An oily patch surrounded by charges is an awkward thing to bind: a partner has to cover the hydrophobic side chains while accommodating acids and bases that would otherwise sit comfortably in water. The helical surface of TnpW, a bacterial transposon-encoded protein, posed this problem for a 79-residue minibinder.

Target sequence: MHEEKVTLKLDRYECGIIFHSLKDKRNQLLETNQDTELVEDVLMKVIEGMEQLPEKERKGRWHREER

Starting binder: SAADEVDIDFLLAVPRRAARAVPEEKKRSLVEAHRRFLRLRRRARDDGGDADEIRRARRIFIDSLIEVFEIIRRAMRAQ

The predicted pose of the binder on its target:
């Protein structure tokens, strides 16, 4: 068998769980004066992934919808 | 698409009612921090950027996003 990157199919709720877990880890690293760059890199991937979801499934734009 | 704003409800997986707990100032700051980070990263691709400035802008955006989440989380527990 070959080794490949892991690909996950996550909904927005699952992405939110990951985001909050990494947020807590980032806080721990800050408290111990450790580098946060790798955690922030992964956080940005999660944020960018959620931003790429279809417009219909996104909320908080108050009144926007694309056809 | 008109996706020049951060969708707080979607990013934080929270109901719109809970998002109302966030002061407008905080929502505005989050949107501006996000836009500034993206602008700086894009500019760096075009003509070289300041890595420290980009890193600081990312930190500010992440801090702001987390602050907004904490406000919403506290509001949801109070309900």
């Amino acid at each position: 068998m070959h080794e490949e990157k892991v690909t996950l199919k996550l909904d927005r709720y699952e992405c939110g769980i990951i985001f909050h877990s990494l947020k807590d880890k980032r806080n721990q690293l800050l408290e111990t004066n450790q580098d946060t760059e790798l955690v922030e890199d992964v956080l940005m991937k999660v944020i960018e992934g959620m931003e790429q979801l279809p417009e219909k499934e996104r909320k908080g734009r108050w009144h926007r919808e694309e056809r | 698409s008109a996706a020049d704003e951060v969708d707080i409800d979607f990013l934080l997986a929270v109901p719109r009612r809970a998002a109302r707990a966030v002061p407008e100032e905080k929502k505005r700051s989050l949107v501006e921090a996000h836009r500034r980070f993206l602008r700086l990263r894009r500019r760096a691709r075009d003509d070289g950027g300041d890595a420290d400035e980009i890193r600081r802008a990312r930190r500010i955006f992440i801090d702001s996003l987390i602050e907004v989440f904490e406000i919403i989380r506290r509001a949801m527990r109070a309900q």

All structures and binding outcomes here were computed, and none was measured at the bench. A script made each candidate by mutating the incumbent, the best binder so far. The starting design had no reliable placement on TnpW.

## Candidate 1: Arg59

The p.Arg59Ser mutant was classified as enhancing predicted affinity and became the incumbent. The binder now settled into place, with Ser59 on helix 4 hydrogen-bonding to target Glu40. The long, positive arginine may have fitted poorly near target Arg26.

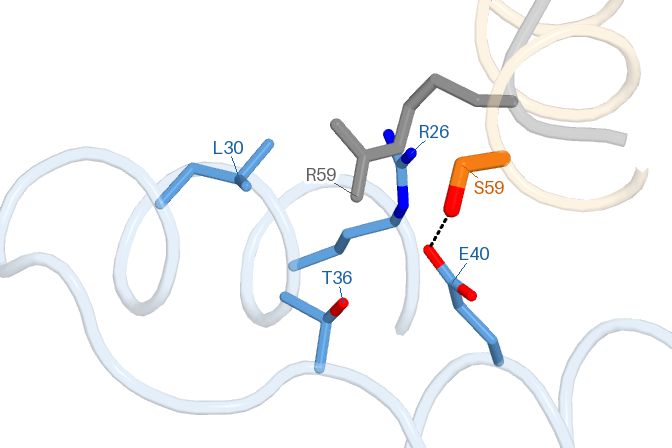
The p.Arg59Ser site, old side chain gray and new orange, with target Arg26 and Glu40 in blue. Each close-up shows one of several predicted models, with close polar atoms joined by dashes; the text goes by what most predictions agree on, which may be fewer bonds.

## Candidate 2: Leu11, Ile62

When it came to p.Leu11Gln + p.Ile62Glu, predicted binding got far worse, and the pair was dropped. Leu11 (helix 1) had rested against target Met50, and Ile62 (helix 4) against target Arg26, Glu40 and Met44. No dependable placement remained, plausibly because hydrophobic contacts had turned polar and an acid now neighbored target Glu40.

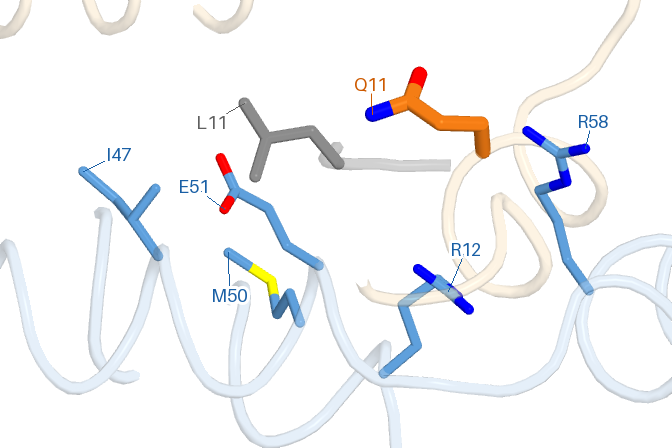
The p.Leu11Gln site, overlaid on the earlier pose, with target Ile47, Met50 and Glu51.

## Candidate 3: Ala13, Val14, Phe61

For p.Ala13Met + p.Val14Trp + p.Phe61Ile versus the incumbent, a large predicted advantage went to the incumbent. In the binder's loop, Ala13 had touched target Arg12, while Val14 had no regular partner. Phe61 (helix 4) had covered target Met44 and Ile47. The variant docked unreliably, perhaps from the lost ring or the bulkier loop.

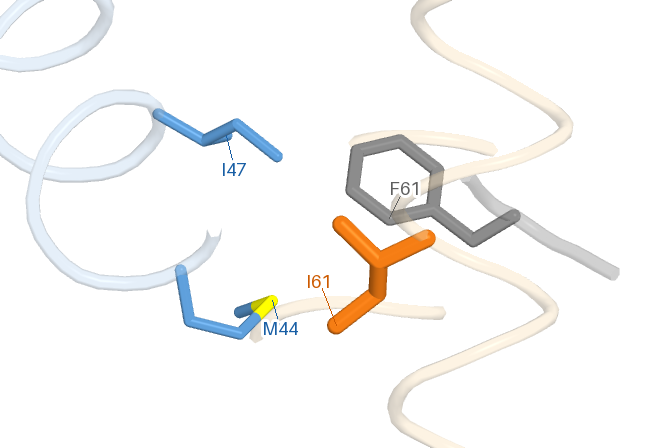
The p.Phe61Ile site with target Met44 and Ile47.

## Candidate 4: Phe69

The p.Phe69Tyr variant's predicted affinity increased, and the mutation was kept. This helix 4 ring still met target Phe19, but now also lay against target His20 and Lys23 and hydrogen-bonded to the histidine. Tyrosine apparently suited this border between oily and polar surface. A like-charge encounter between binder Arg73 and target Lys23 also disappeared.

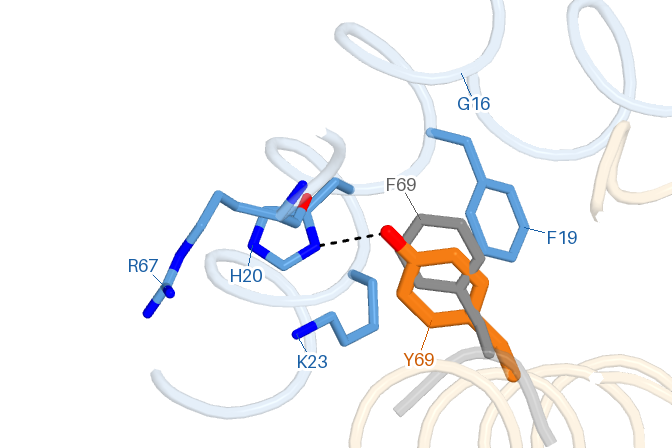
The p.Phe69Tyr site with target Phe19, His20 and Lys23.

## Candidate 5: Phe10

Modelled binding by p.Phe10Lys resembled that of the incumbent, which stayed. Phe10 (helix 1) had lain along target Leu53, Pro54, Glu55 and Arg58; lysine instead met target Glu51, adding a hydrogen bond between backbones. Binder Met76 reached target Trp62, while binder His34 lost its hydrogen bond to target Glu51. Gains and losses seemingly cancelled.

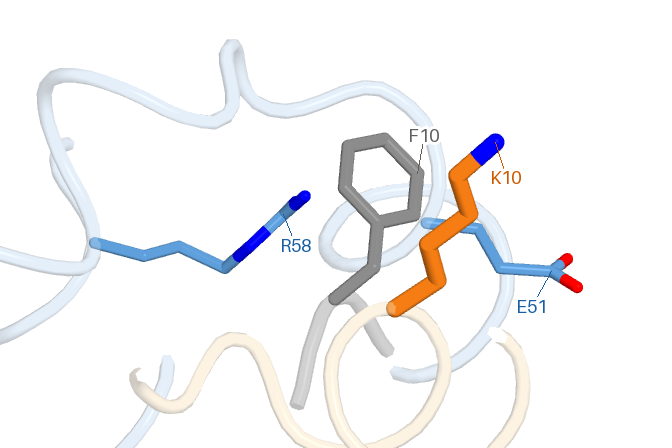
The p.Phe10Lys site, old binder overlaid on the new pose, with target Glu51 and Arg58.

## Candidate 6: Asp63, Arg77

Prediction classed p.Asp63Ser + p.Arg77Ala as affinity-enhancing, and both were carried forward. On helix 4, position 63 traded a salt bridge with target Arg26 for a hydrogen bond, while binder Ser59 and Ile66 gained contacts with that same arginine. Position 77 had no lasting partner either way. Serine may have let the arginine nestle closer, though neither mutation was tested alone.

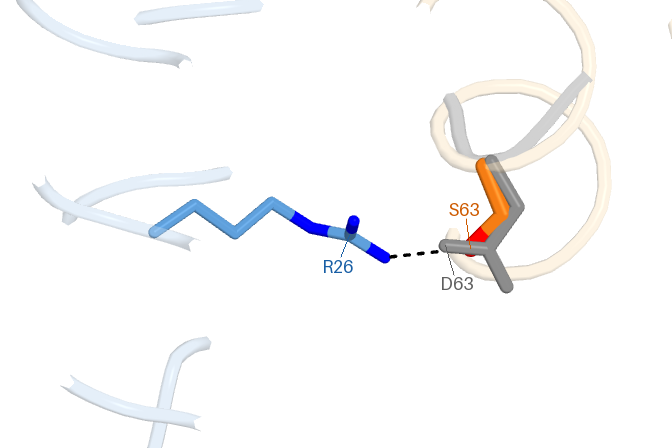
The p.Asp63Ser site with target Arg26.

## Candidate 7: Ala13, His34

With p.Ala13Asn + p.His34Arg, predicted binding got better, giving a new incumbent. Loop residue 13 kept its contact with target Arg12 but let go of target Trp62. On helix 3, Arg34 replaced a hydrogen bond to target Glu51 with a salt bridge, a plausible but unisolated source of the gain.

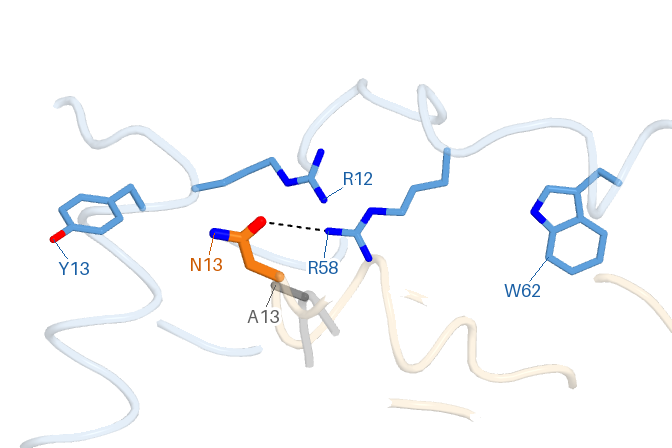
The p.Ala13Asn site with target Arg12 and Trp62.

## Candidate 8: Asp7

Setting p.Asp7Asn against the incumbent gave a predicted tie, and it was not kept. This loop residue went from grazing target Trp62 to grazing target Glu55, probably too peripheral for its charge to matter.

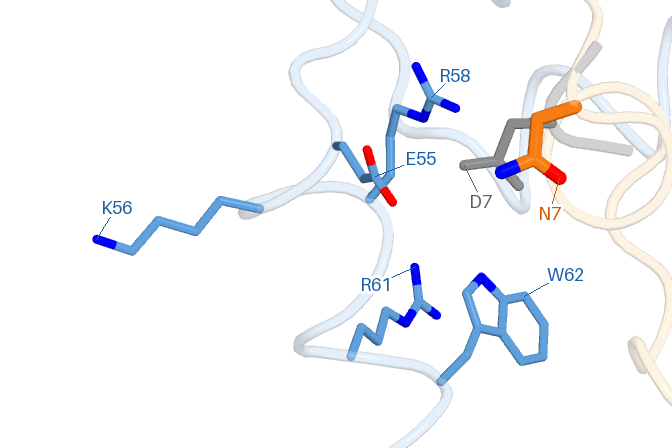
The p.Asp7Asn site with target Glu55 and Trp62.

## Candidate 9: Ile62, Ser63

The p.Ile62Val + p.Ser63Val variant's computed affinity decreased sharply, so it was discarded. The shorter Val62 still reached target Met44 but no longer Arg26 or Glu40, and Val63 lacked the hydroxyl that had bonded to target Arg26. Binder Arg58 also lost its hold on target Glu37 and Glu40, suggesting that the disruption spread along helix 4.

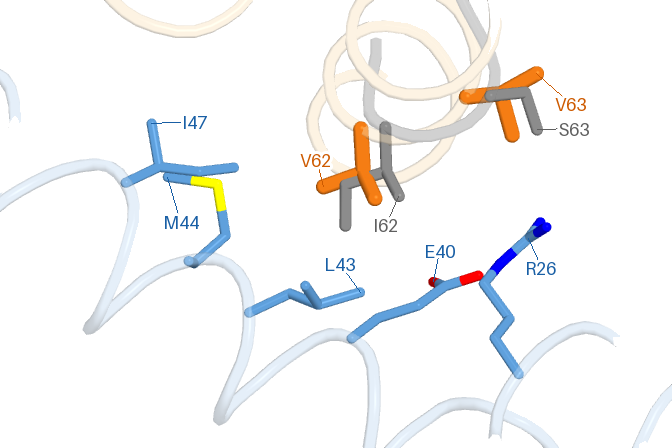
The p.Ile62Val + p.Ser63Val sites with target Arg26, Glu40 and Met44.

## Candidate 10: Phe10, Leu11, Leu65

Predicted binding by p.Phe10Lys + p.Leu11Ile + p.Leu65Ile trailed that of the incumbent. Lys10 only brushed the target where phenylalanine had leaned on its Leu53, and Ile11 kept target Glu51 but lost Met50. Ile65 (helix 4) retained target Phe19 and Ile47, although binder Glu70 slipped off target Lys23. Small changes in shape may have added up.

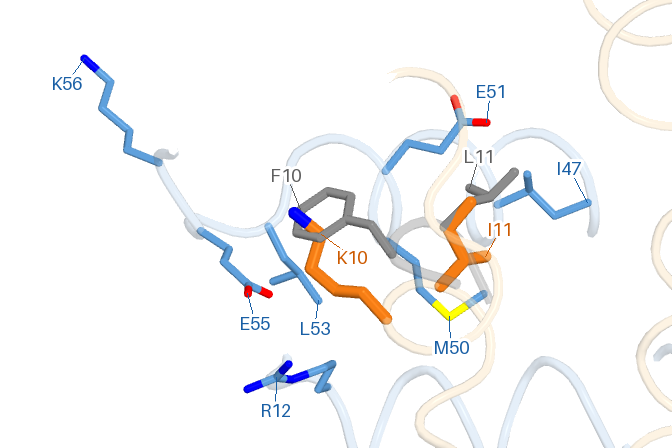
The p.Phe10Lys + p.Leu11Ile sites with target Met50, Glu51 and Leu53.

## Candidate 11: Leu11, Ser64

The p.Leu11Ile + p.Ser64Arg mutant was predicted to be affinity-neutral and was set aside. Ile11 again lost target Met50, while position 64 (helix 4) had no consistent partner before or after. That lost contact alone therefore seemed unlikely to explain the previous result.

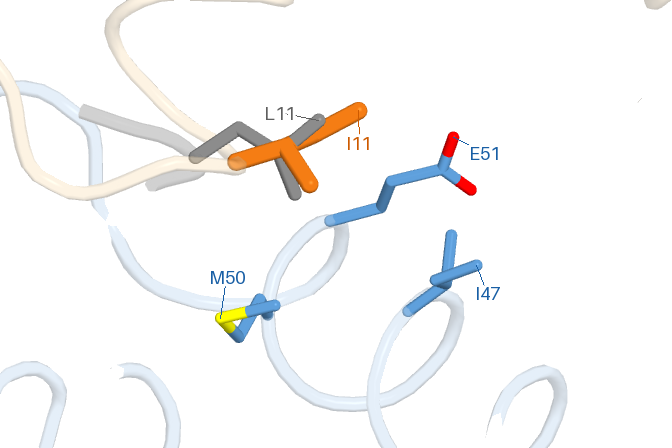
The p.Leu11Ile site with target Ile47, Met50 and Glu51.

## Candidate 12: Phe10, Ser64, Val68

As for p.Phe10Lys + p.Ser64Arg + p.Val68Ile, modelled binding got better, and all three were adopted. Lys10 gave up target Leu53 and merely skimmed Glu55 and Glu57. Positions 64 and 68 on helix 4 made no persistent target contact, and binder Arg58 lost its salt bridge to target Glu40. These contacts did not explain the gain.

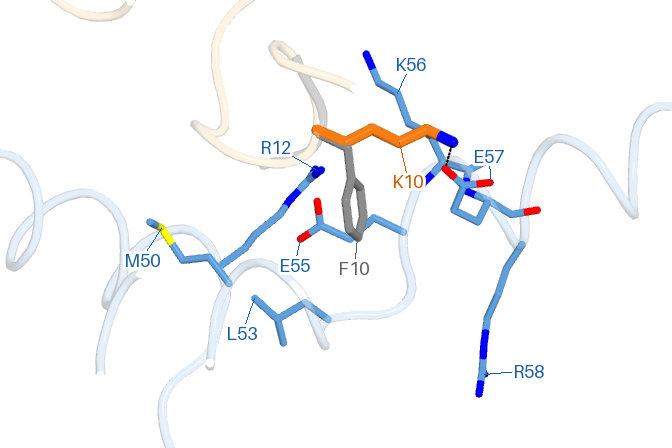
The p.Phe10Lys site with target Leu53, Glu55 and Glu57.

## Candidate 13: Asn13, Arg58

Between p.Asn13Gln + p.Arg58Tyr and the incumbent, the prediction heavily favored the incumbent. Asn13 had touched target Arg12. Binder Arg58 (helix 4) had lain across target Glu40, Asp41 and Met44, salt-bridging the aspartate and hydrogen-bonding to the backbone of target Glu37. The variant found no convincing fit, perhaps because neutral tyrosine could not satisfy this acidic patch.

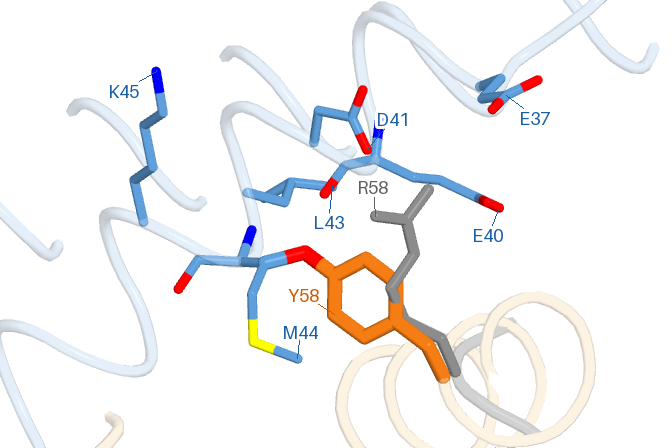
The p.Arg58Tyr site with target Glu37, Glu40 and Asp41.

## Candidate 14: Lys10, Arg34, Phe37

The p.Lys10Arg + p.Arg34Met + p.Phe37Tyr variant's predicted affinity fell steeply, and it was rejected. The binder shifted, bringing its Ile62 against target Leu43. Arg10 made backbone-mediated hydrogen bonds with target Arg12 and Glu51 but approached that arginine's positive charge. Met34 touched target Trp62, forfeiting the Glu51 salt bridge, while Tyr37 (helix 3) stayed on target Met44. Poorer charge pairing may have been responsible.

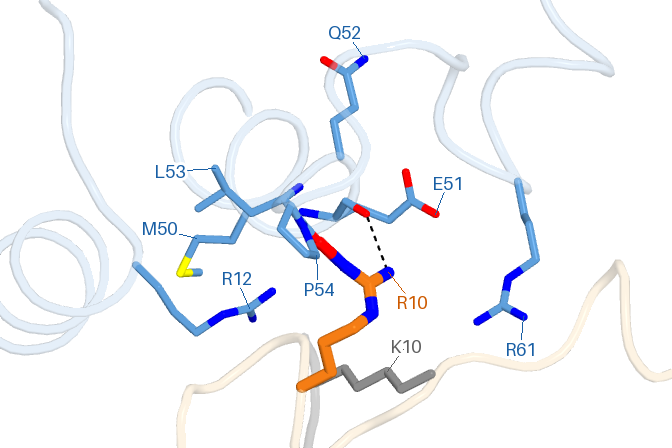
The p.Lys10Arg site, old binder overlaid on the new pose, with target Arg12 and Glu51.

## Candidate 15: Leu12

Computed binding by p.Leu12Tyr fell behind that of the incumbent. Leu12 (helix 1) had sat against target Phe19, whereas tyrosine found no stable partner. The binder moved and its Arg73 met target His20, suggesting that the ring did not fit leucine's space.

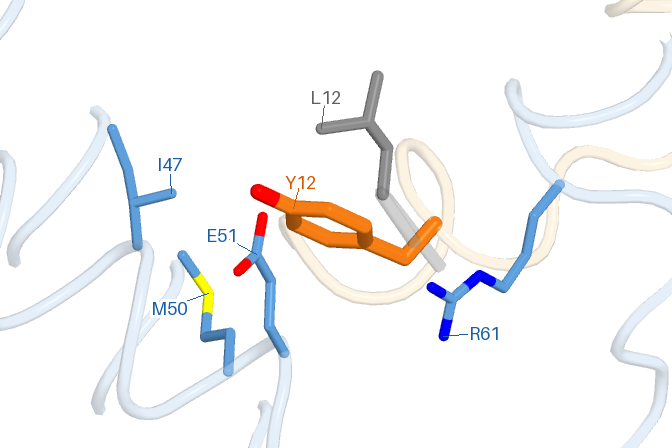
The p.Leu12Tyr site, old binder overlaid on the new pose, with target Ile47 and Met50.

## Candidate 16: Glu24

Prediction classified p.Glu24Ala as affinity-neutral, and the incumbent stood. Neither side chain at this helix 3 position engaged TnpW consistently, which probably made the charge dispensable.

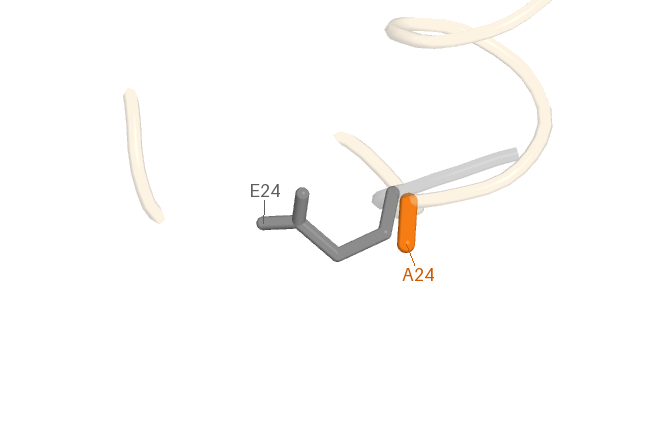
The p.Glu24Ala site, with no target residue near enough to draw.

## Candidate 17: Val31

With p.Val31Pro, predicted binding stayed where it was, as did the incumbent. Neither residue held on to the target. Proline usually strains a helix, so this tie said little about the stability of helix 3.

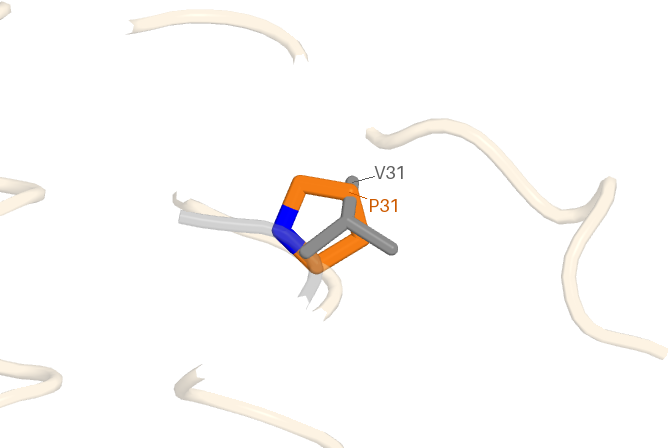
The p.Val31Pro site, with no target residue within drawing range.

## Candidate 18: Ile66

For p.Ile66Trp versus the incumbent, the predicted advantage went to the incumbent by a wide margin. Ile66 (helix 4) had fitted against target Lys23 and Arg26, whose long carbon stems can serve as hydrophobic surface. With tryptophan, likely too bulky there, the binder had no trustworthy placement.

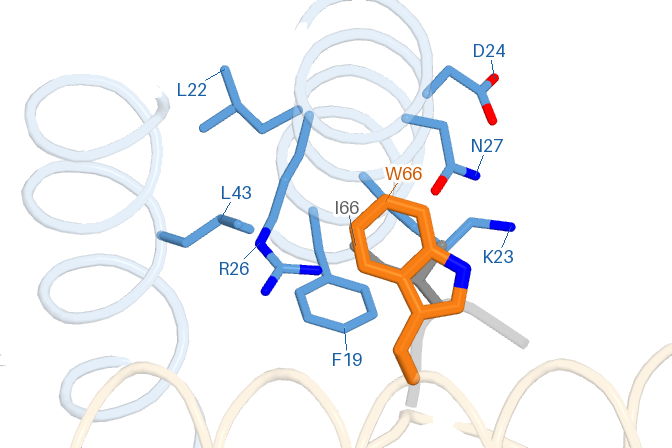
The p.Ile66Trp site with target Phe19, Lys23 and Arg26.

## What TnpW wants from a binder

Candidate 12 was the best overall, with far better predicted binding than the start. It carried p.Phe10Lys + p.Ala13Asn + p.His34Arg + p.Arg59Ser + p.Asp63Ser + p.Ser64Arg + p.Val68Ile + p.Phe69Tyr + p.Arg77Ala, and its interface was modelled with confidence.

Final binder: SAADEVDIDKLLNVPRRAARAVPEEKKRSLVEARRRFLRLRRRARDDGGDADEIRRARSIFISRLIEIYEIIRRAMAAQ

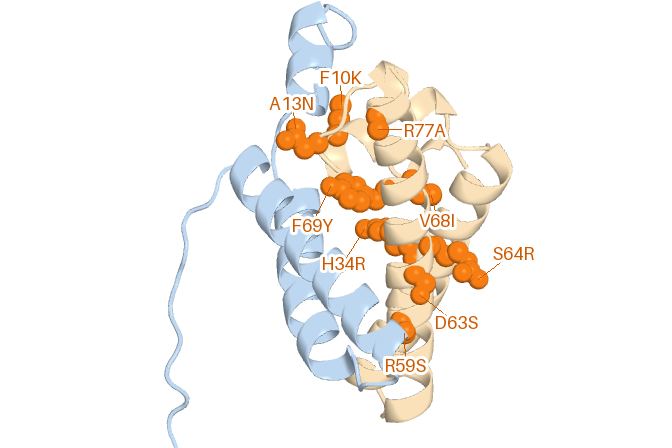
The final complex, target pale blue and binder pale orange, with side chains changed from the start as orange spheres.

The predictions favored a hydrophobic core carried mainly by helix 4. Binder Phe61, Ile62 and Leu65, helped by Leu11, Leu12 and Phe37, covered target Phe19, Met44, Ile47 and Met50, while binder Ile66 lay against target Lys23 and Arg26.

Around that core they favored matched polar groups: small serines at 59 and 63 for target Arg26, tyrosine at 69 for target His20, and glutamate at 70 for target Lys23 and Asn27. Binder arginines at 34, 41, 55 and 58 paired with target Glu51, Glu48, Glu37 and Asp41, respectively.

The clearest things to avoid were large aromatics at binder positions 12 and 66, each tested alone. The predictions also strongly disfavored combinations that shortened or charged Ile62, removed the Phe61 ring, or took the positive charge from binder Arg34 or Arg58.